The target is copper resistance protein B from Pseudomonadota, possibly a single domain of it.

Target sequence: MKLVWRSEGERVQGAEGFEALENQLRLQFPVSTFFDAVVGIQASTPDGMPDRYNAVLGLKGLAPQWFEIDADLYLSDHSFFRFEGEYEAMLTNRLILTPNLELTVPLQDDLAYDQAAGGATIEAGLRLSYDLIDRAVSPYIGVNYERSYGGTADLIRAAGDKNGMLSVVFGTRLMF

Starting binder sequence: SEEAIEAGIEAARRFYEFVERLAALGPDGLEYSITAEIDEEDGEVDVAVTLELRMSPEVLEELIRRIAEAAANN

Modelled complex:
Amino acid sequence: MKLVWRSEGERVQGAEGFEALENQLRLQFPVSTFFDAVVGIQASTPDGMPDRYNAVLGLKGLAPQWFEIDADLYLSDHSFFRFEGEYEAMLTNRLILTPNLELTVPLQDDLAYDQAAGGATIEAGLRLSYDLIDRAVSPYIGVNYERSYGGTADLIRAAGDKNGMLSVVFGTRLMF
Amino acid sequence: SEEAIEAGIEAARRFYEFVERLAALGPDGLEYSITAEIDEEDGEVDVAVTLELRMSPEVLEELIRRIAEAAANN
């Protein structure tokens, strides 16, 4: 059994804080050779939007060294489903190409978060990293595409934003 | 241990301060992620941190132009 803390945050230039900020505490239990069951709690506390709190029920797929899958249900007044998939293609012993996919589907409307029930958001990325110091430091470059659909896309466009965005990304992963 | 917890809190504070300073330098977007895992069977702790700058192709082109201009002036 593992106790897991996940934290994610996003800031944009000129913003008054985090546009997205999420924290989870998860318990992961092996239930088969390839899957862990997940139970947990999640908090979304961005600046400028109401806080949201969810119970988490999920499955984590664990394949040795090649890909990772998370399928999680977030339960509250504004429930949503999230799927995350990632694959590490080792081009050499140091150069790694990592495609990833994230799917978020609101199960209920959350207008404060520009989310409409059934209106999915998909994020797909491709990142090329180089392992330094036995993978302790792995700088990378990549591209990322995010797009919303259905009522979520309608809400985003009504707010004056695009429902699709292509980005070039630069970053690093640190392992401890 | 209490030393490990205190070190983790200080590391988190330093990380948020760094994120704030980096966001002030002008990328379109800055994203971080942290995953910390404790294996209950052996007490092993693994931490992964990702820091990512995101920019549109248009912003990237402008950044490259500015860098090229700075290099040409030196």
């Amino acid at each position: 059994m593992k106790l897991v803390w996940r934290s994610e945050g996003e800031r944009v230039q000129g913003a008054e804080g985090f546009e997205a900020l999420e924290n989870q505490l998860r318990l992961q239990f092996p239930v088969s050779t390839f899957f862990d069951a997940v139970v947990g709690i999640q908090a979304s506390t961005p600046d400028g939007m109401p806080d949201r709190y969810n119970a988490v029920l999920g499955l984590k797929g664990l394949a040795p060294q090649w890909f990772e899958i998370d399928a999680d249900l977030y339960l509250s007044d504004h429930s949503f489903f999230r799927f995350e998939g990632e694959y590490e293609a080792m081009l050499t012993n140091r150069l790694i190409l990592t495609p990833n996919l994230e799917l978020t589907v609101p199960l209920q409307d959350d207008l404060a978060y520009d989310q409409a029930a059934g209106g999915a958001t998909i994020e797909a990325g491709l990142r090329l990293s180089y392992d330094l110091i036995d993978r302790a430091v792995s700088p990378y470059i990549g591209v990322n595409y995010e797009r919303s659909y259905g009522g979520t896309a309608d809400l985003i466009r009504a707010a004056g934003d695009k429902n699709g965005m292509l980005s070039v990304v630069f970053g690093t992963r640190l392992m401890f | 241990s209490e030393e490990a917890i205190e070190a983790g809190i200080e590391a988190a504070r330093r990380f948020y301060e760094f994120v704030e300073r980096l966001a002030a330098l002008g990328p379109d977007g800055l994203e971080y992620s942290i995953t910390a895992e404790i294996d209950e069977e052996d007490g092993e702790v693994d931490v992964a941190v990702t820091l990512e700058l995101r920019m549109s192709p248009e912003v990237l082109e402008e950044l490259i132009r500015r860098i090229a201009e700075a290099a040409a002036n030196n």

All structures here are computed models of the binder with its target, and the binding outcomes are predictions drawn from them, not measurements.

## Mutant 1: A36L+R54V+L60F

A36L+R54V+L60F leaves predicted binding about the same. The binder's first strand slides by two residues along the target, so position 36 pairs its backbone with target S7 instead of W5. On the second strand, V54 still touches target V169 but gives up arginine's salt bridge to E123 and its unfavorable proximity to R127. F60, in the second helix, covers target V168 and F170 as leucine did. The starting design remains the template.

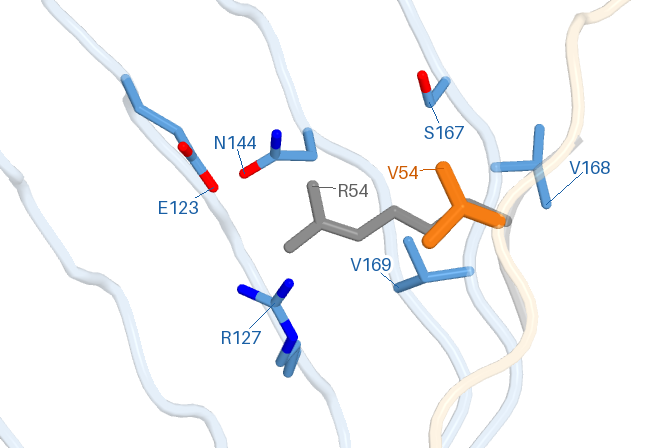
R54V near target E123, R127 and V169, with the old side chain gray, the new one orange and target residues blue. Here and below, any dashes link polar atoms that lie close in one sampled model; the discussion ignores those that don't recur across predictions.

## Mutant 2: P27V+S33E+D46H

P27V+S33E+D46H is predicted to be harmless, with no gain. Binder positions 27 and 46 only graze target Q13 and F176, before and after. On the first strand, S33 rested against target E8, and E33 now sets a like charge beside it at no evident net cost. The template is unchanged.

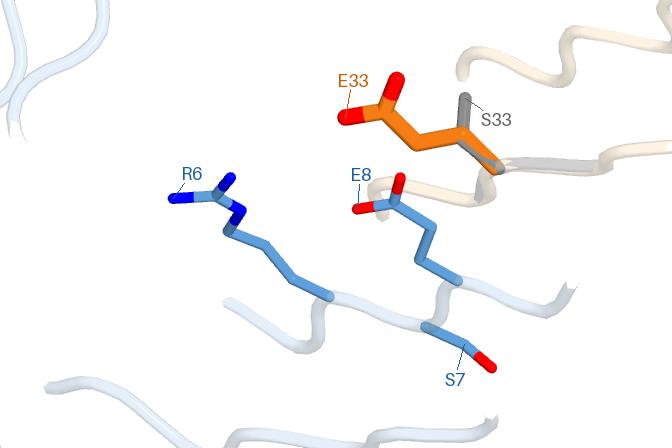
S33E with target R6, S7 and E8.

## Mutant 3: A4K

A4K makes no appreciable difference to predicted binding. Neither alanine nor lysine at this first-helix position keeps a steady contact with the target, and the mutation is not retained.

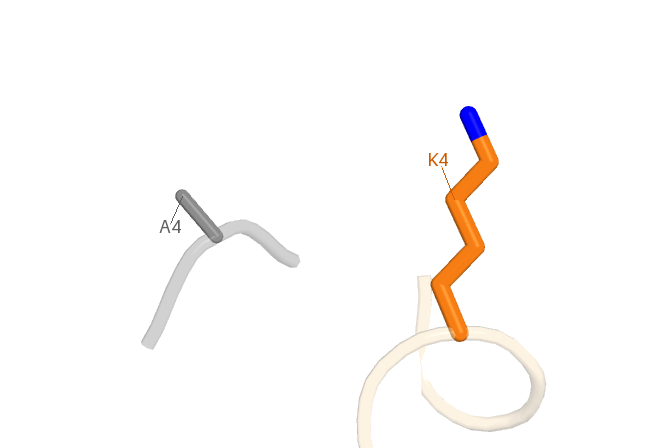
A4K, with the old binder overlaid on the new pose and no target residue near enough to draw.

## Mutant 4: Y32K

Y32K gives a predicted gain. On the first strand, Y32 paired its backbone with target G9, hydrogen-bonded to S7 and lay against a patch including F18 and L21. K32 instead pairs with target R11 and hydrogen-bonds to Q13.

The strand's register, meaning which residues face each other, has moved by two: binder L30 now pairs with target Q13, I34 with G9, A36 with S7 and I38 with W5. Removing the tyrosine may free the strand to slide, although a similar slide in mutant 1 brought no net benefit. This mutant becomes the template.

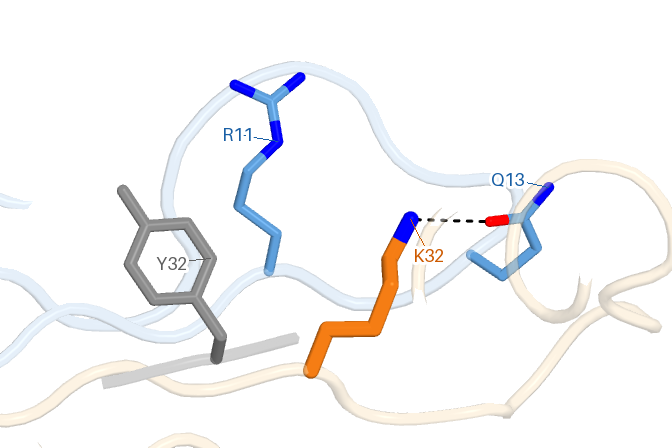
Y32K with target R11 and Q13, the old binder overlaid on the new pose.

## Mutant 5: I34Y+I38L+T50R

Predicted binding holds level with I34Y+I38L+T50R. Binder Y34 keeps the backbone pairing with target G9, adds a hydrogen bond to S7 and packs along S7 to G9. L38 meets target W5 as isoleucine did. R50 stays on target Y140 and forms a salt bridge to E86, but nears the positive R127, which may offset the added attraction. None of the mutations is kept.

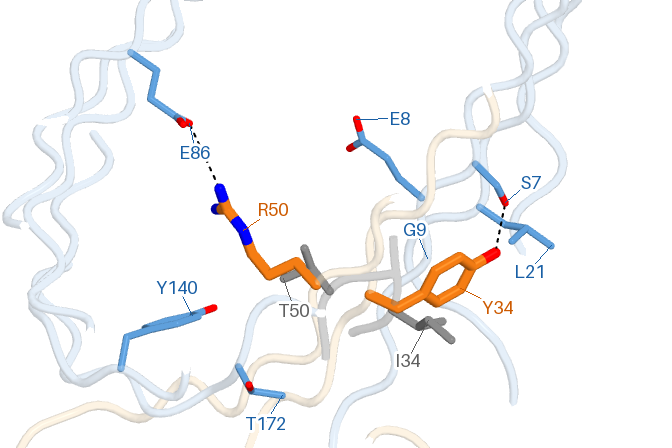
I34Y and T50R among target S7, E8, G9, L21, E86, Y140 and T172.

## Mutant 6: R54K

R54K is predicted to be neutral. Lysine reproduces arginine's salt bridge to target E123 and its packing against S167 and V169, so either long, positive side chain seems adequate. The template keeps R54.

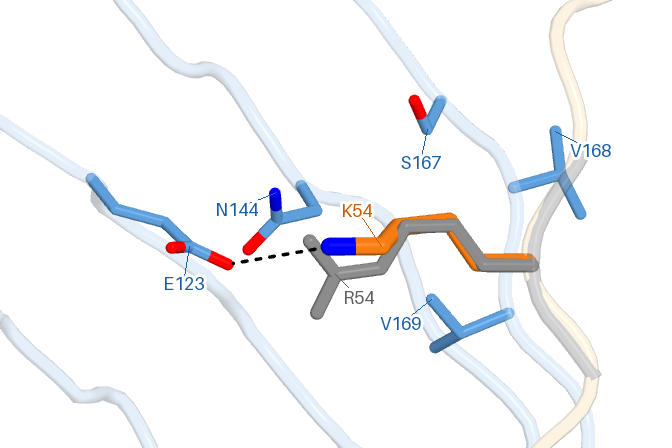
R54K with target E123, N144 and S167 to V169.

## Mutant 7: I34L

I34L yields neither a predicted gain nor a loss. Both residues engage target G9 through the backbone, an interaction that swapping these hydrophobic isomers preserves. I34 stays.

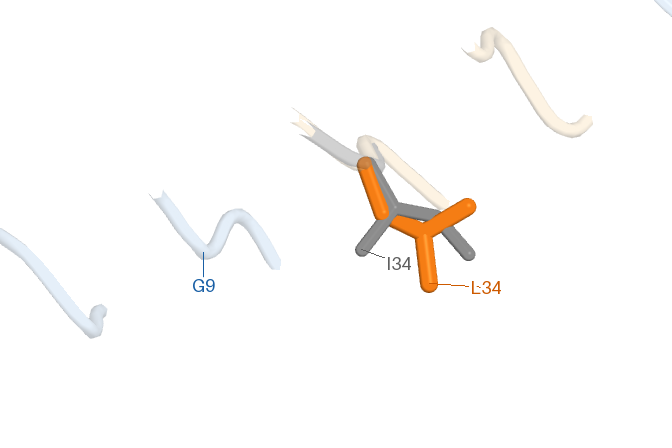
I34L opposite target G9.

## Mutant 8: K32Y+A36L+R54K

Predicted binding is stronger with K32Y+A36L+R54K. Tyrosine returns to binder position 32, but the strand stays in its shifted register. Y32 keeps the backbone pairing with target R11 and also packs against and hydrogen-bonds to that residue, while the bond to Q13 is lost. L36 still pairs with target S7, and K54 keeps the salt bridge to E123. Elsewhere, A4 and A7 of the binder's first helix settle against target F176.

R54K was neutral alone, which points toward the other mutations without separating them. L36 also accompanied the slide in mutant 1, so it may favor this register. All three enter the template.

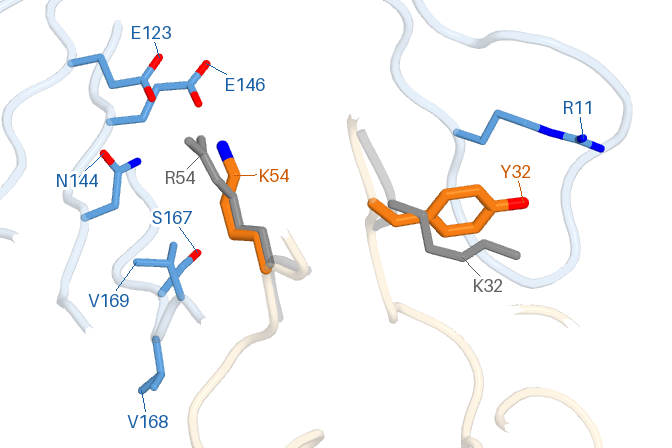
K32Y and R54K with target residues including R11, E123, S167 and V169.

## Mutant 9: T50F

T50F has essentially no effect on predicted binding. On the binder's second strand, threonine packed against target Y140, whereas phenylalanine lies against R173. One contact apparently substitutes for the other, and T50 is retained.

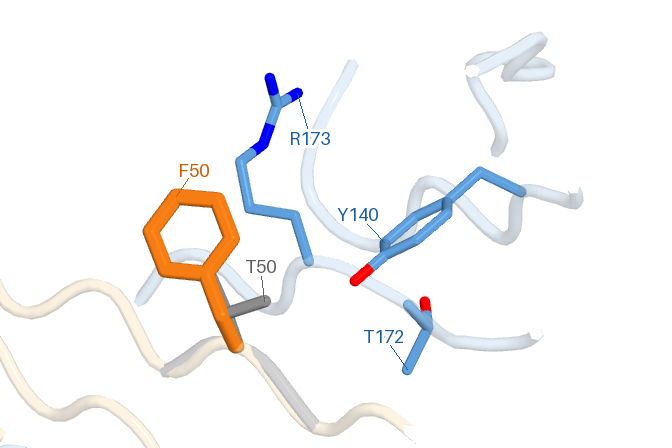
T50F with target Y140, T172 and R173.

## Mutant 10: G29Y

G29Y causes a large predicted loss. Glycine, at the start of the binder's first strand, only brushed target V12 and Q13. Tyrosine packs against target E10, V12 and M165, but the strand slips back to its starting register, and binder A4 and A7 leave target F176. The shifted arrangement may need glycine's small size or backbone flexibility here. The template stands.

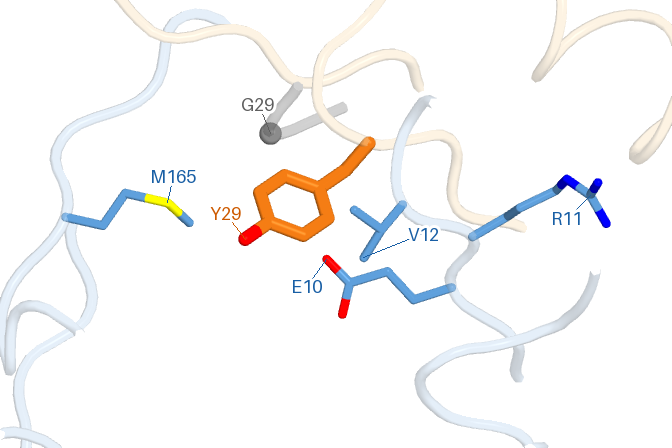
G29Y with target E10, R11, V12 and M165, the old binder overlaid on the new pose.

## Mutant 11: I38W

I38W is predicted to be harmful. Isoleucine paired with and packed against target W5, while tryptophan does both with L3. The starting register returns, and the binder's first helix loses its hold on target F176. Since leucine was tolerated in mutant 5, the bulky ring probably fits poorly beside W5. The mutation is dropped.

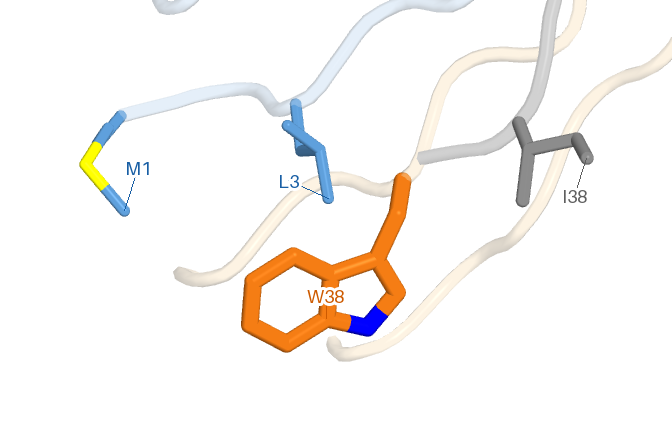
I38W with target M1 and L3, the old binder overlaid on the new pose.

## Mutant 12: L30S

With L30S, predicted binding is much weaker. The backbone pairing with target Q13 survives, yet binder A4, A7 and V49 all lose contact with target F176. The local contacts do not explain this. Leucine may support the binder's own hydrophobic packing, which a small polar serine would do poorly. L30 is kept.

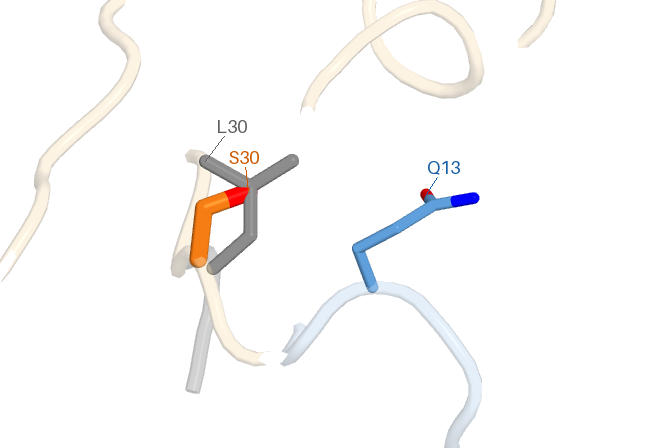
L30S beside target Q13.

## Mutant 13: L36Y+E37Q+L53M

A large predicted loss follows L36Y+E37Q+L53M. Binder Y36 pairs with and packs against target W5 instead of pairing with S7, marking a return to the starting register. Q37 still touches target V4 but lacks glutamate's salt bridge to R6. M53 keeps its backbone pairing with target F170 and adds packing there, while the first helix leaves F176. Either bulk at 36 or the missing charge at 37 could drive the slip, but no mutation is isolated. The template is unchanged.

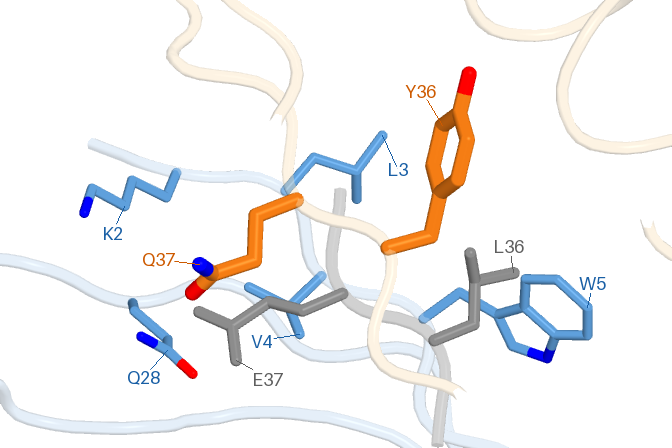
L36Y and E37Q with target K2 to W5 and Q28, the old binder overlaid on the new pose.

## Mutant 14: L30Q

L30Q is predicted to be very harmful. As with serine, the backbone still pairs with target Q13 while binder A4, A7 and V49 lose target F176. New salt bridges, from binder E20 to target R11 and binder E58 to target K162, do not compensate. Glutamine is nearer leucine's size, suggesting that hydrophobic character is what matters. L30 again stays.

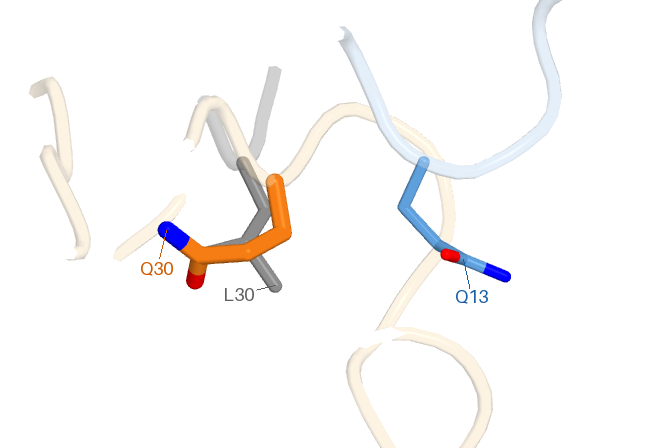
L30Q beside target Q13.

## Mutant 15: A4K

On the present template, A4K brings a predicted gain. Position 4 had no steady target contact in mutant 3, but now lies against target F176. Lysine keeps that contact, and its long aliphatic stem may cover the ring better than alanine does. Binder E20 also gains a salt bridge to target R11, while V49 loses contact with F176. The mutation's value thus seems to depend on the pose, and it joins the template.

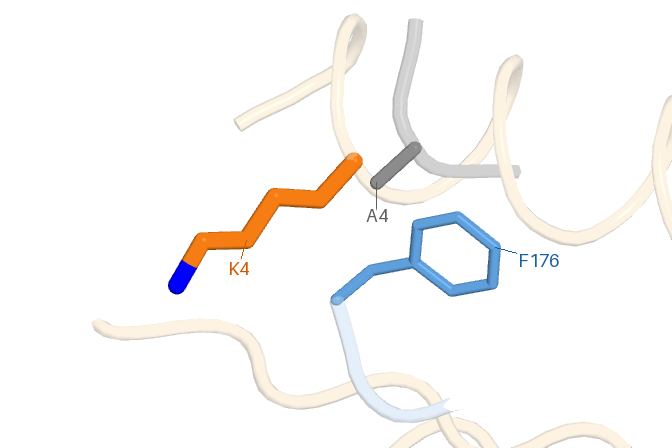
A4K against target F176.

## Mutant 16: D28N+Y32F+T35S

D28N+Y32F+T35S makes predicted binding far weaker. Binder positions 28 and 35 make only glancing contacts either way. Y32 lay against target R11 and hydrogen-bonded to Q13, whereas F32 pairs with G9 and returns to the F18 and L21 patch. The pose shifts, and binder K4, A7 and A11 leave target F176. Without a hydroxyl, the ring may prefer that hydrophobic site, although the accompanying mutations could contribute. None is adopted.

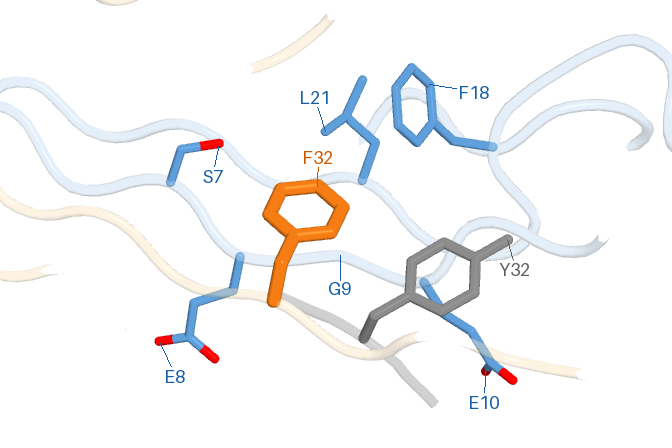
Y32F with target S7 to E10, F18 and L21, the old binder overlaid on the new pose.

## Mutant 17: I34K+V47I+L51F

For I34K+V47I+L51F, the result is a large predicted loss. Binder positions 34, 47 and 51 keep their backbone pairings with target G9, F176 and T172, respectively, and I47 packs on F176 as valine did. In the first helix, A7 loses target F176 and Y16 loses target F18. The mutated residues' contacts offer no explanation, though a charge at 34 or added bulk at 47 and 51 might disturb the helix's seating. The template is retained.

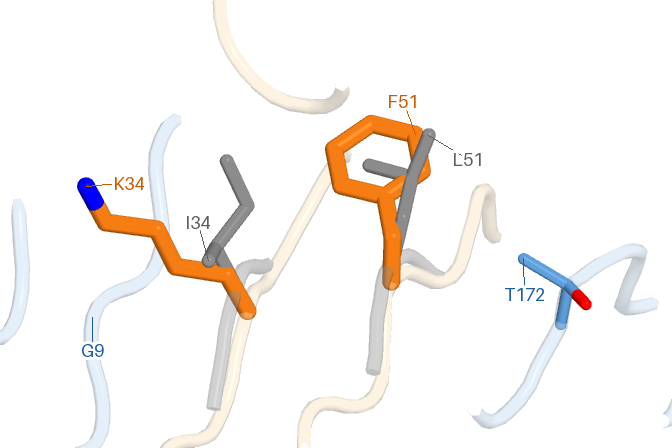
I34K and L51F with target G9 and T172.

## Final design

The best design is mutant 15, which differs from the start by A4K+A36L+R54K, position 32 having returned to tyrosine. Its predicted binding is much stronger than the starting design's, and its interface is modeled with confidence.

Final binder sequence: SEEKIEAGIEAARRFYEFVERLAALGPDGLEYSITLEIDEEDGEVDVAVTLELKMSPEVLEELIRRIAEAAANN

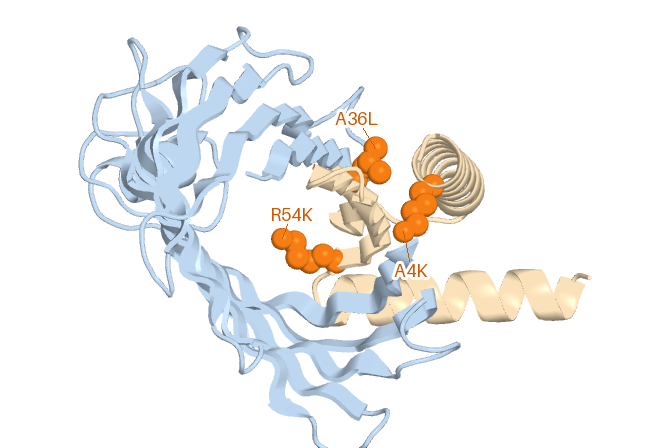
The final complex, with the target pale blue, the binder pale orange and side chains that differ from the start shown as orange spheres.

## What the predictions favor

The predictions favor a binder that pairs a strand with each of the target's terminal strands. Binder positions 30, 32, 34, 36, 38 and 40 face target Q13, R11, G9, S7, W5 and L3, while 47, 49, 51, 53 and 55 face target F176, L174, T172, F170 and V168.

On the binder's first strand, the preferred residues are glycine at 29, hydrophobic leucine at 30, a side chain able to hydrogen-bond at 32, and medium-sized aliphatic residues at 36 and 38. Position 34 accepts isoleucine, leucine or tyrosine. The first helix covers target F176 with K4, A7 and A11, a contact diminished in every mutant with a predicted loss. Binder E20, E37, E52 and K54 complement the charges of target R11, R6, R127 and E123, and M55 and L60 cover target F170. Positions 50 and 54 tolerate substitution.

The models argue against bulky aromatics at binder positions 29 and 38 and polar residues at 30. Y36, Q37, F32 and K34 are suspect, though each appeared only alongside other mutations. Extra local contacts bring no predicted benefit when they come with a return to the starting register or pull the helix off target F176.